Designing an antibody against a bacterial cold-shock protein

The target is a bacterial cold-shock DNA-binding domain protein: MEQGKVKWFNADKGFGFIEREGGEDVFVHFSAIQIDGFKSLDEGQSVTFEVEQGQRGPQATNVQKA

The starting antibody Fv, numbered sequentially along its heavy (H:) and light (L:) chains, is: VH: EVHLLESGGNLVQPGGSLRLSCAASGFTISDEIMSWVRQAPGKGLEWVSGVLAYSGKIDYADAVKGRFTITRDNSKNTLYLQMNSLRAEDTAIYYCAKGDSLLALSGFDSWGQGTLVTVSS VL: DIQMTQSPSSLSASVGDRVTITCQASQDIKYLLAWYQQKPGKAPELRIYDAKSLQTGVPSRFSGSGSGTDFTFTISSLQPEDIATYYCQQDYKMPYTFGPGTKVDIK

Computed backbone of the complex, before any changes:
Amino acid sequence: MEQGKVKWFNADKGFGFIEREGGEDVFVHFSAIQIDGFKSLDEGQSVTFEVEQGQRGPQATNVQKA
Amino acid sequence: EVHLLESGGNLVQPGGSLRLSCAASGFTISDEIMSWVRQAPGKGLEWVSGVLAYSGKIDYADAVKGRFTITRDNSKNTLYLQMNSLRAEDTAIYYCAKGDSLLALSGFDSWGQGTLVTVSS
Amino acid sequence: DIQMTQSPSSLSASVGDRVTITCQASQDIKYLLAWYQQKPGKAPELRIYDAKSLQTGVPSRFSGSGSGTDFTFTISSLQPEDIATYYCQQDYKMPYTFGPGTKVDIK
């Protein structure tokens, strides 16, 4: 379980990046966001998440607003 | 293998209508960003219309708003472009193009061969 | 709408030359920029996606760089088969838009 802040998120395409202290930015796809309804994140939003290796490098899973 | 095949291009008079089809295989069109891109003879590429996979959002270039309608028929895995009130400046090769919304990549990674629309009196 | 510009509009170079094409967006598009190669009578082909990533099967002499509003496409050693028109395109926000194109010829 890691913490970070949303660096940016493109709501139309459904993906973005989470920045964290001392590490690479983590790719987030909308399918990993644990929110009912339309899944989106706001720039600067604090989140918790887990990291897996995906086709694009480190990728967030189980993303929740903190 | 991903394949896109456009059809329905024809010669029409100004004010006429055409419906273009893009038959897709190797993927499900509702899972991907789909677009129509046109190219007038000797000119550059112009995006015409598209539909996003995630939000389902549809948009059109200003030049075609109100005249063109993009639709999908998921049962036939086919994208359509209904073109009404055609003008001479709509003369172009029309391409069907696919983006990759699942991998969140930029760009259209697959294109059809195009279908020619000629609007002249 | 996001406007895209390209420079130069055309160029001629010798085989083996380094070729550079630039593309500018009217607003921040992050890295959501693609480069296409188009030969006469053919559909465009994706060469670079995500500003700097090579599409599968694209020779390593092709590269891309940039983010935000300023982007560059480079052919490190021009080959005869690279004669084509090259387009940049943003797909950050609809309506998506292409640059006007750069025609590359061998002199």
């Amino acid at each position: 379980m890691e913490q970070g802040k949303v660096k940016w998120f493109n709501a139309d395409k459904g993906f973005g990046f989470i920045e964290r202290e001392g590490g690479e930015d983590v790719f987030v796809h909308f399918s990993a966001i644990q929110i009912d309804g339309f899944k989106s994140l706001d720039e600067g939003q604090s989140v918790t998440f887990e990291v897996e290796q995906g086709q694009r490098g480190p990728q967030a899973t189980n993303v929740q607003k903190a | 293998e991903v394949h896109l095949l456009e059809s329905g291009g024809n010669l029409v008079q100004p004010g006429g209508s055409l419906r273009l089809s893009c038959a897709a295989s190797g993927f499900t069109i509702s899972d991907e960003i789909m677009s129509w891109v046109r190219q007038a003879p000797g000119k550059g590429l112009e995006w015409v219309s598209g539909v996003l996979a995630y939000s389902g959002k549809i948009d059109y270039a200003d030049a075609v708003k109100g005249r063109f309608t993009i639709t999908r028929d998921n049962s036939k895995n086919t994208l359509y472009l209904q073109m009404n009130s055609l003008r001479a400046e709509d003369t172009a090769i029309y391409y069907c193009a696919k983006g990759d919304s699942l991998l969140a990549l930029s760009g259209f990674d697959s294109w059809g061969q195009g279908t020619l629309v000629t609007v002249s009196s | 709408d996001i406007q895209m510009t390209q420079s130069p509009s055309s160029l001629s170079a010798s085989v083996g030359d380094r070729v550079t094409i630039t593309c500018q967006a009217s607003q921040d598009i992050k890295y959501l920029l693609a480069w296409y190669q188009q030969k006469p009578g053919k559909a465009p082909e994706l060469r670079i996606y995500d500003a700097k990533s090579l599409q599968t099967g694209v020779p390593s002499r092709f590269s891309g760089s940039g983010s935000g509003t300023d982007f560059t496409f480079t052919i490190s050693s021009l080959q005869p088969e690279d004669i084509a028109t090259y387009y940049c395109q943003q797909d950050y926000k609809m309506p998506y838009t292409f640059g006007p194109g750069t025609k590359v010829d061998i002199k």

All structures and binding changes here are computed predictions, not observations.

The first variant, L:Leu32→Tyr / L:Tyr92→Gly, is predicted to bind far worse than the starting design. Originally, L:Leu32 rests against the target's Phe15, and the backbone of L:Tyr92 hydrogen-bonds to the target's Asn10. Tyrosine may crowd the first site and glycine may loosen the loop at the second, but the variant has no reliable pose to check this against.

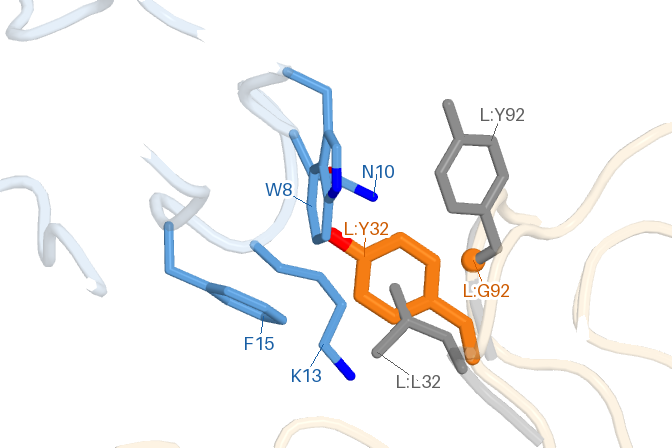
L:Leu32→Tyr / L:Tyr92→Gly is overlaid on the earlier pose near Trp8, Asn10, Lys13 and Phe15, with old side chains gray, new ones orange and target residues blue. These views use one predicted model apiece and draw its polar contacts as dashes; the description keeps to bonds found in a majority of the models.

H:Leu103→Asn / L:Leu32→Tyr also comes out far behind in the prediction, again without a trustworthy pose. H:Leu103 binds target Arg56 through its backbone, which asparagine could in principle do too. Suspicion therefore falls on the recurring tyrosine, though the two effects cannot be separated.

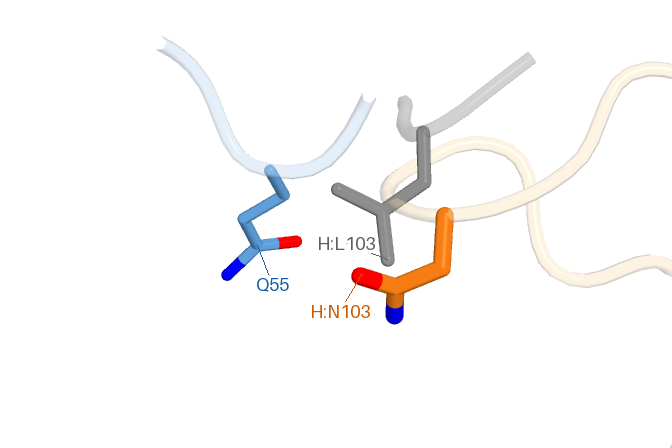
H:Leu103→Asn is overlaid on the earlier pose beside target Gln55.

L:Asp50→Ala / L:Tyr92→Gln is expected to hurt binding. Glutamine keeps the backbone bond to target Asn10, but alanine gives up the aspartate's salt bridge with target Arg56. H:Ala104 loses its backbone bond to the same arginine, while L:Leu32 gains contact with target Trp8. Leaving Arg56 without its negative partner is the likely cost.

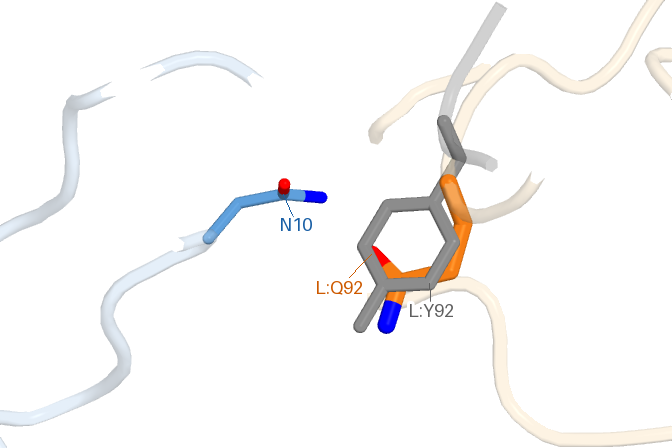
L:Tyr92→Gln is shown with target Asn10.

With H:Ser55→Gly / L:Tyr31→Ser, the result is a predicted loss. The ring of L:Tyr31 lies against target Trp8 and Phe17 and hydrogen-bonds to Arg56, whereas the short serine only grazes Trp8. Glycine drops H:Ser55's contact with target Phe38, and H:Lys57 loses its salt bridge to target Asp12. Both mutations shrink side chains, probably leaving aromatic surface uncovered.

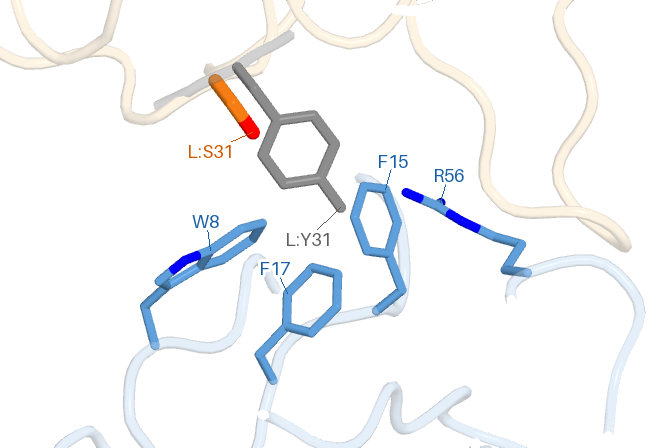
L:Tyr31→Ser is shown among target Trp8, Phe15, Phe17 and Arg56.

H:Ser55→Pro / L:Leu32→Tyr is predicted to impair binding severely, and no dependable pose emerges. Proline could distort the CDR-H2 loop where serine meets target Phe38. However, tyrosine at L:32 has now accompanied large predicted losses with different partners, which suggests that the space beside target Phe15 suits leucine better.

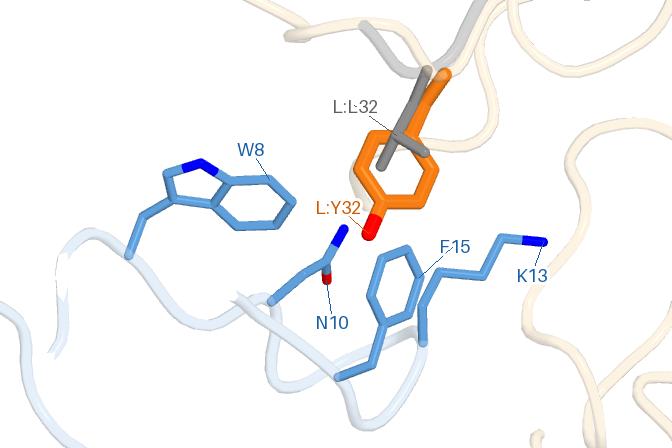
L:Leu32→Tyr is shown near target Trp8, Asn10, Lys13 and Phe15.

For H:Ile33→Trp / L:Asp91→Tyr, the predicted loss is large. Both original residues face target Lys13: the isoleucine brushes it and the aspartate forms a salt bridge. The new pose is too uncertain to read, but two bulky rings would remove that charge pairing and might crowd the lysine.

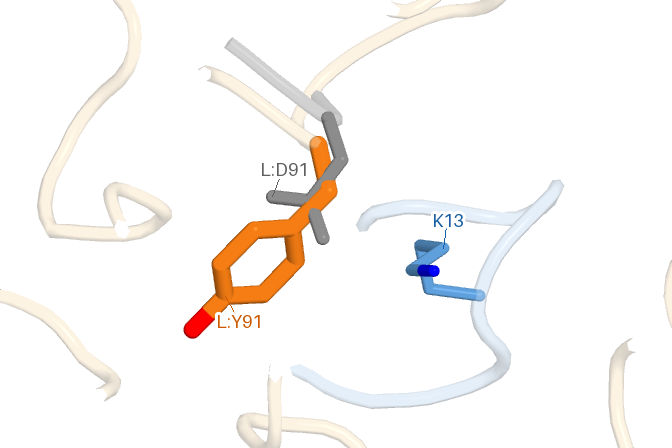
L:Asp91→Tyr is shown beside target Lys13.

H:Tyr54→Gly / L:Tyr31→Lys comes out behind in the prediction. H:Tyr54 covers target Gly14, Phe30, Phe38 and Lys39 and hydrogen-bonds to the Lys39 backbone, and glycine retains none of this. Lysine at L:31 still reaches target Phe17 but loses Trp8 and the bond to Arg56. Flat rings seem better suited to these aromatic patches.

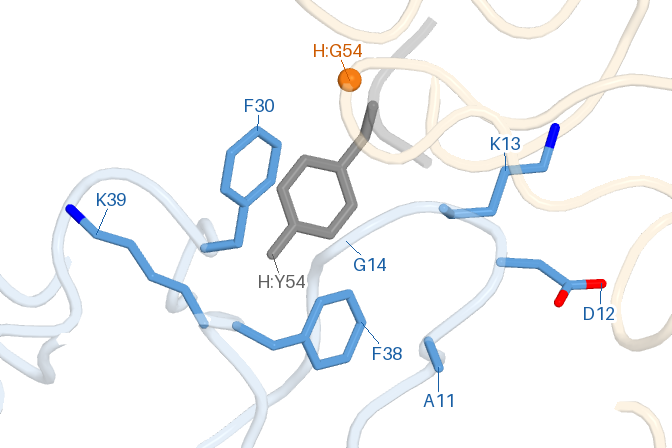
H:Tyr54→Gly is shown with target residues including Gly14, Phe30, Phe38 and Lys39.

H:Ile33→Phe / L:Asp91→Lys is predicted to bind much worse, with no credible pose. It replaces the acidic partner of target Lys13 with a positive charge, which would be expected to repel it. As before, though, H:33 grows a ring at the same time, so crowding is another possible cause.

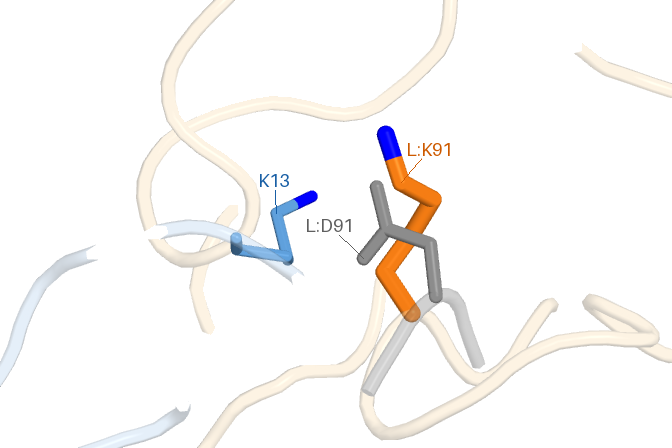
L:Asp91→Lys is overlaid on the earlier pose next to target Lys13.

H:Leu52→Val / L:Lys93→Glu brings a predicted gain and becomes the current lead. Leucine touches target Asp12, while valine sits against Lys13. H:Ser55 and H:Lys57 now pack against Asp12, and the serine hydrogen-bonds to its backbone, although H:Ala104 loses its bond to target Arg56. A side chain that branches closer to the backbone may let CDR-H2 settle more snugly. Neither residue at L:93 makes a lasting contact, so any contribution from the charge reversal is unexplained by the contacts.

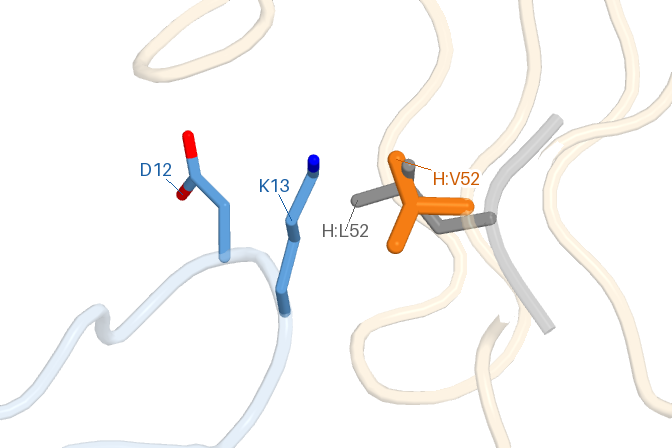
H:Leu52→Val is shown with target Asp12 and Lys13.

Made on that lead, H:Val52→Ile / H:Ser101→Thr is predicted to improve binding. Isoleucine keeps valine's early branch and adds a carbon, reaching both target Asp12 and Lys13. Threonine preserves the backbone bond to target His29 and adds contact with Phe30, plausibly through its extra methyl group. H:Ala104 also regains its bond to target Arg56. Either small addition could account for the gain, and both carry forward with L:Glu93 as the current lead.

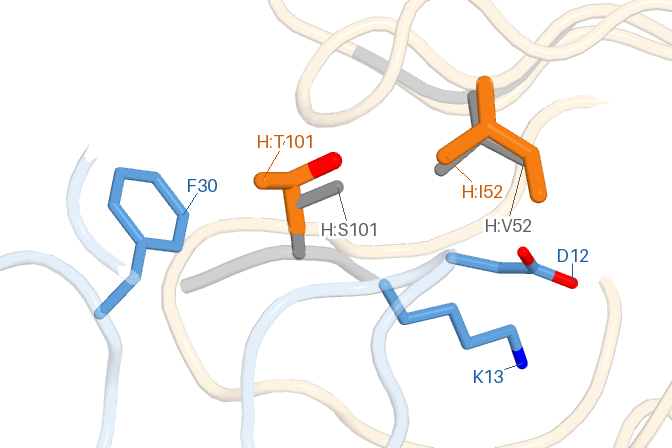
H:Val52→Ile / H:Ser101→Thr is shown with target Asp12, Lys13 and Phe30.

H:Leu102→Ile / H:Leu103→Arg is expected to hurt relative to this new lead. The two leucines make backbone hydrogen bonds to target His29 and Arg56, respectively. Both bonds disappear, leaving only glancing contacts, and H:Thr101 slips off target Phe30. These side chains probably help hold CDR-H3 in the shape its backbone needs.

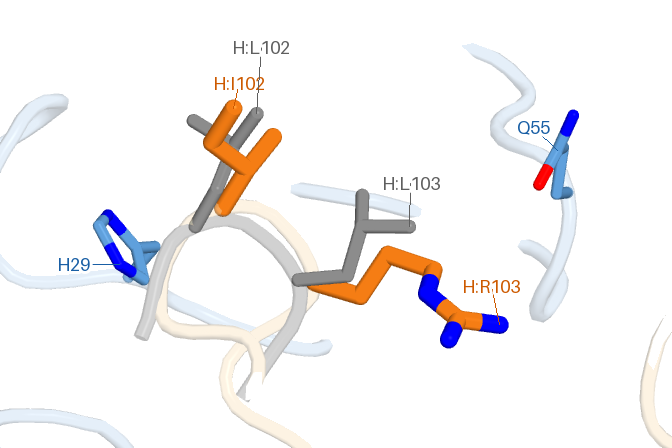
H:Leu102→Ile / H:Leu103→Arg is shown near target His29 and Gln55.

A predicted loss also follows H:Leu102→Ile / H:Ala104→Gly. The bond from H:102 to target His29 goes again, as does H:Thr101's contact with Phe30. Glycine keeps the backbone bond to target Arg56 but lacks the methyl group that alanine sets against Phe15 and Phe27, likely leaving a small hydrophobic gap.

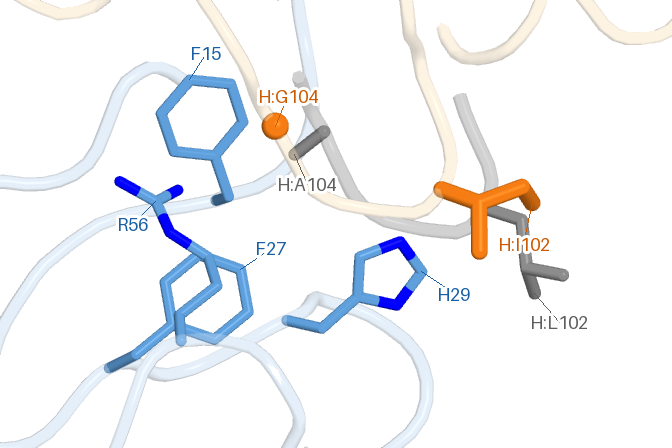
H:Leu102→Ile / H:Ala104→Gly is shown among target Phe15, Phe27, His29 and Arg56.

H:Leu103→Arg / H:Ala104→Gly falls far behind in the prediction. Arginine loses the backbone bond to target Arg56 and only skims Phe27, Gln55 and Arg56, while glycine again vacates the two phenylalanines. H:Thr101 leaves target Phe30, and H:Tyr54 and H:Ser55 lose their packing on Asp12, suggesting that the disturbance spreads beyond CDR-H3.

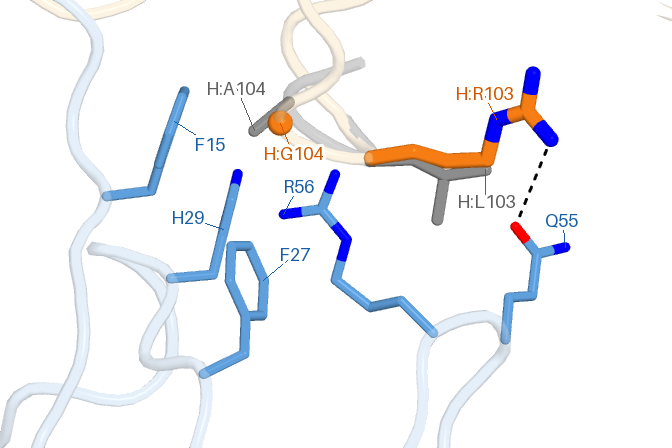
H:Leu103→Arg / H:Ala104→Gly is shown with target Phe15, Phe27, His29, Gln55 and Arg56.

H:Ala104→Gly / L:Tyr92→Asn is predicted to impair binding. Both positions keep their backbone bonds, to target Arg56 and Asn10 respectively, and the only contacts lost are alanine's with Phe15 and Phe27. That strengthens the case for the methyl group, although removing the tyrosine ring may also matter.

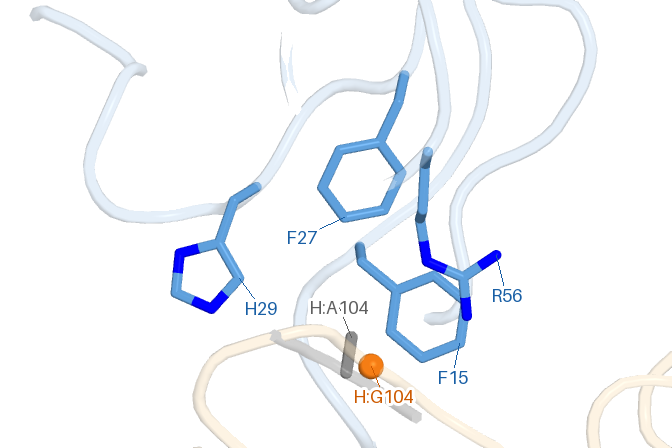
H:Ala104→Gly is shown among target Phe15, Phe27, His29 and Arg56.

The prediction puts H:Leu103→Arg / L:Met94→Leu far behind the current lead. This time arginine keeps the backbone bond to target Arg56, so a broken bond cannot be the whole explanation at H:103, and repulsion between the arginines may contribute. L:Met94 has no stable contact, but its replacement grazes target Asp12, while H:Tyr54, H:Ser55 and H:Lys57 each lose an interaction with that residue.

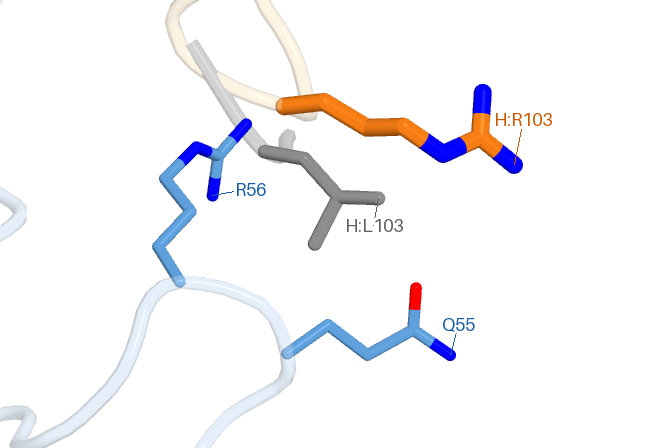
H:Leu103→Arg is shown beside target Gln55 and Arg56.

L:Tyr31→Trp / L:Leu32→Ile is predicted to bind far worse. Tryptophan adds target Phe15 to tyrosine's contacts with Trp8 and Phe17, and isoleucine touches Lys13 as well as Phe15. Across the interface, however, H:Tyr54 shifts toward target Ala11, leaving Asp12, Lys13 and its bond to the Lys39 backbone. The local contacts do not explain the loss, but the reshaped CDR-L1 may push the heavy chain out of position.

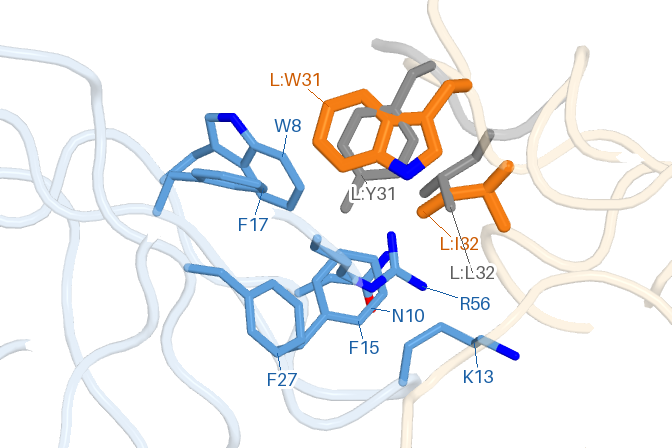
L:Tyr31→Trp / L:Leu32→Ile is shown with target residues including Trp8, Lys13, Phe15 and Phe17.

The best design overall carries H:Leu52→Ile / H:Ser101→Thr / L:Lys93→Glu. It is predicted to bind far better than the start, with moderate confidence in its modelled interface.

Its sequence is: VH: EVHLLESGGNLVQPGGSLRLSCAASGFTISDEIMSWVRQAPGKGLEWVSGVIAYSGKIDYADAVKGRFTITRDNSKNTLYLQMNSLRAEDTAIYYCAKGDTLLALSGFDSWGQGTLVTVSS VL: DIQMTQSPSSLSASVGDRVTITCQASQDIKYLLAWYQQKPGKAPELRIYDAKSLQTGVPSRFSGSGSGTDFTFTISSLQPEDIATYYCQQDYEMPYTFGPGTKVDIK

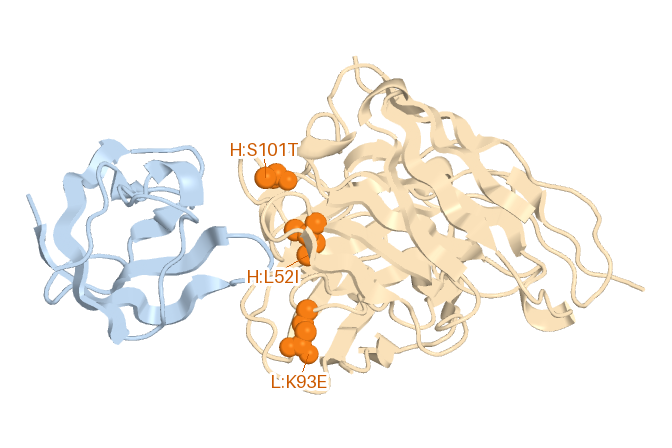
The final complex is shown with the target pale blue, the binder pale orange and the side chains that differ from the start as orange spheres.

Against this target, the predictions favor closely fitted cover for the exposed aromatic residues. That means tyrosine at L:31 over target Trp8 and Phe17, tyrosine at H:54 over Phe30 and Phe38, leucine at L:32 against Phe15, and alanine's methyl at H:104 against Phe15 and Phe27. Modest branched side chains complete the fit, with H:Ile52 against target Asp12 and Lys13, and H:Thr101 against Phe30.

They also favor keeping the charge pairs: L:Asp50 with target Arg56, L:Asp91 with target Lys13, and H:Lys57 with target Asp12. The backbone of CDR-H3 bonds to target His29 and Arg56, an arrangement that appears best supported by leucines at H:102 and H:103.

Because the mutations come in pairs, individual effects remain inferences. Still, the predictions argue against extra bulk at L:32 or H:33, glycine at H:54 or H:104, arginine at H:103, and removing either aspartate. They lean toward small additions that extend the packing while leaving the existing bonds in place.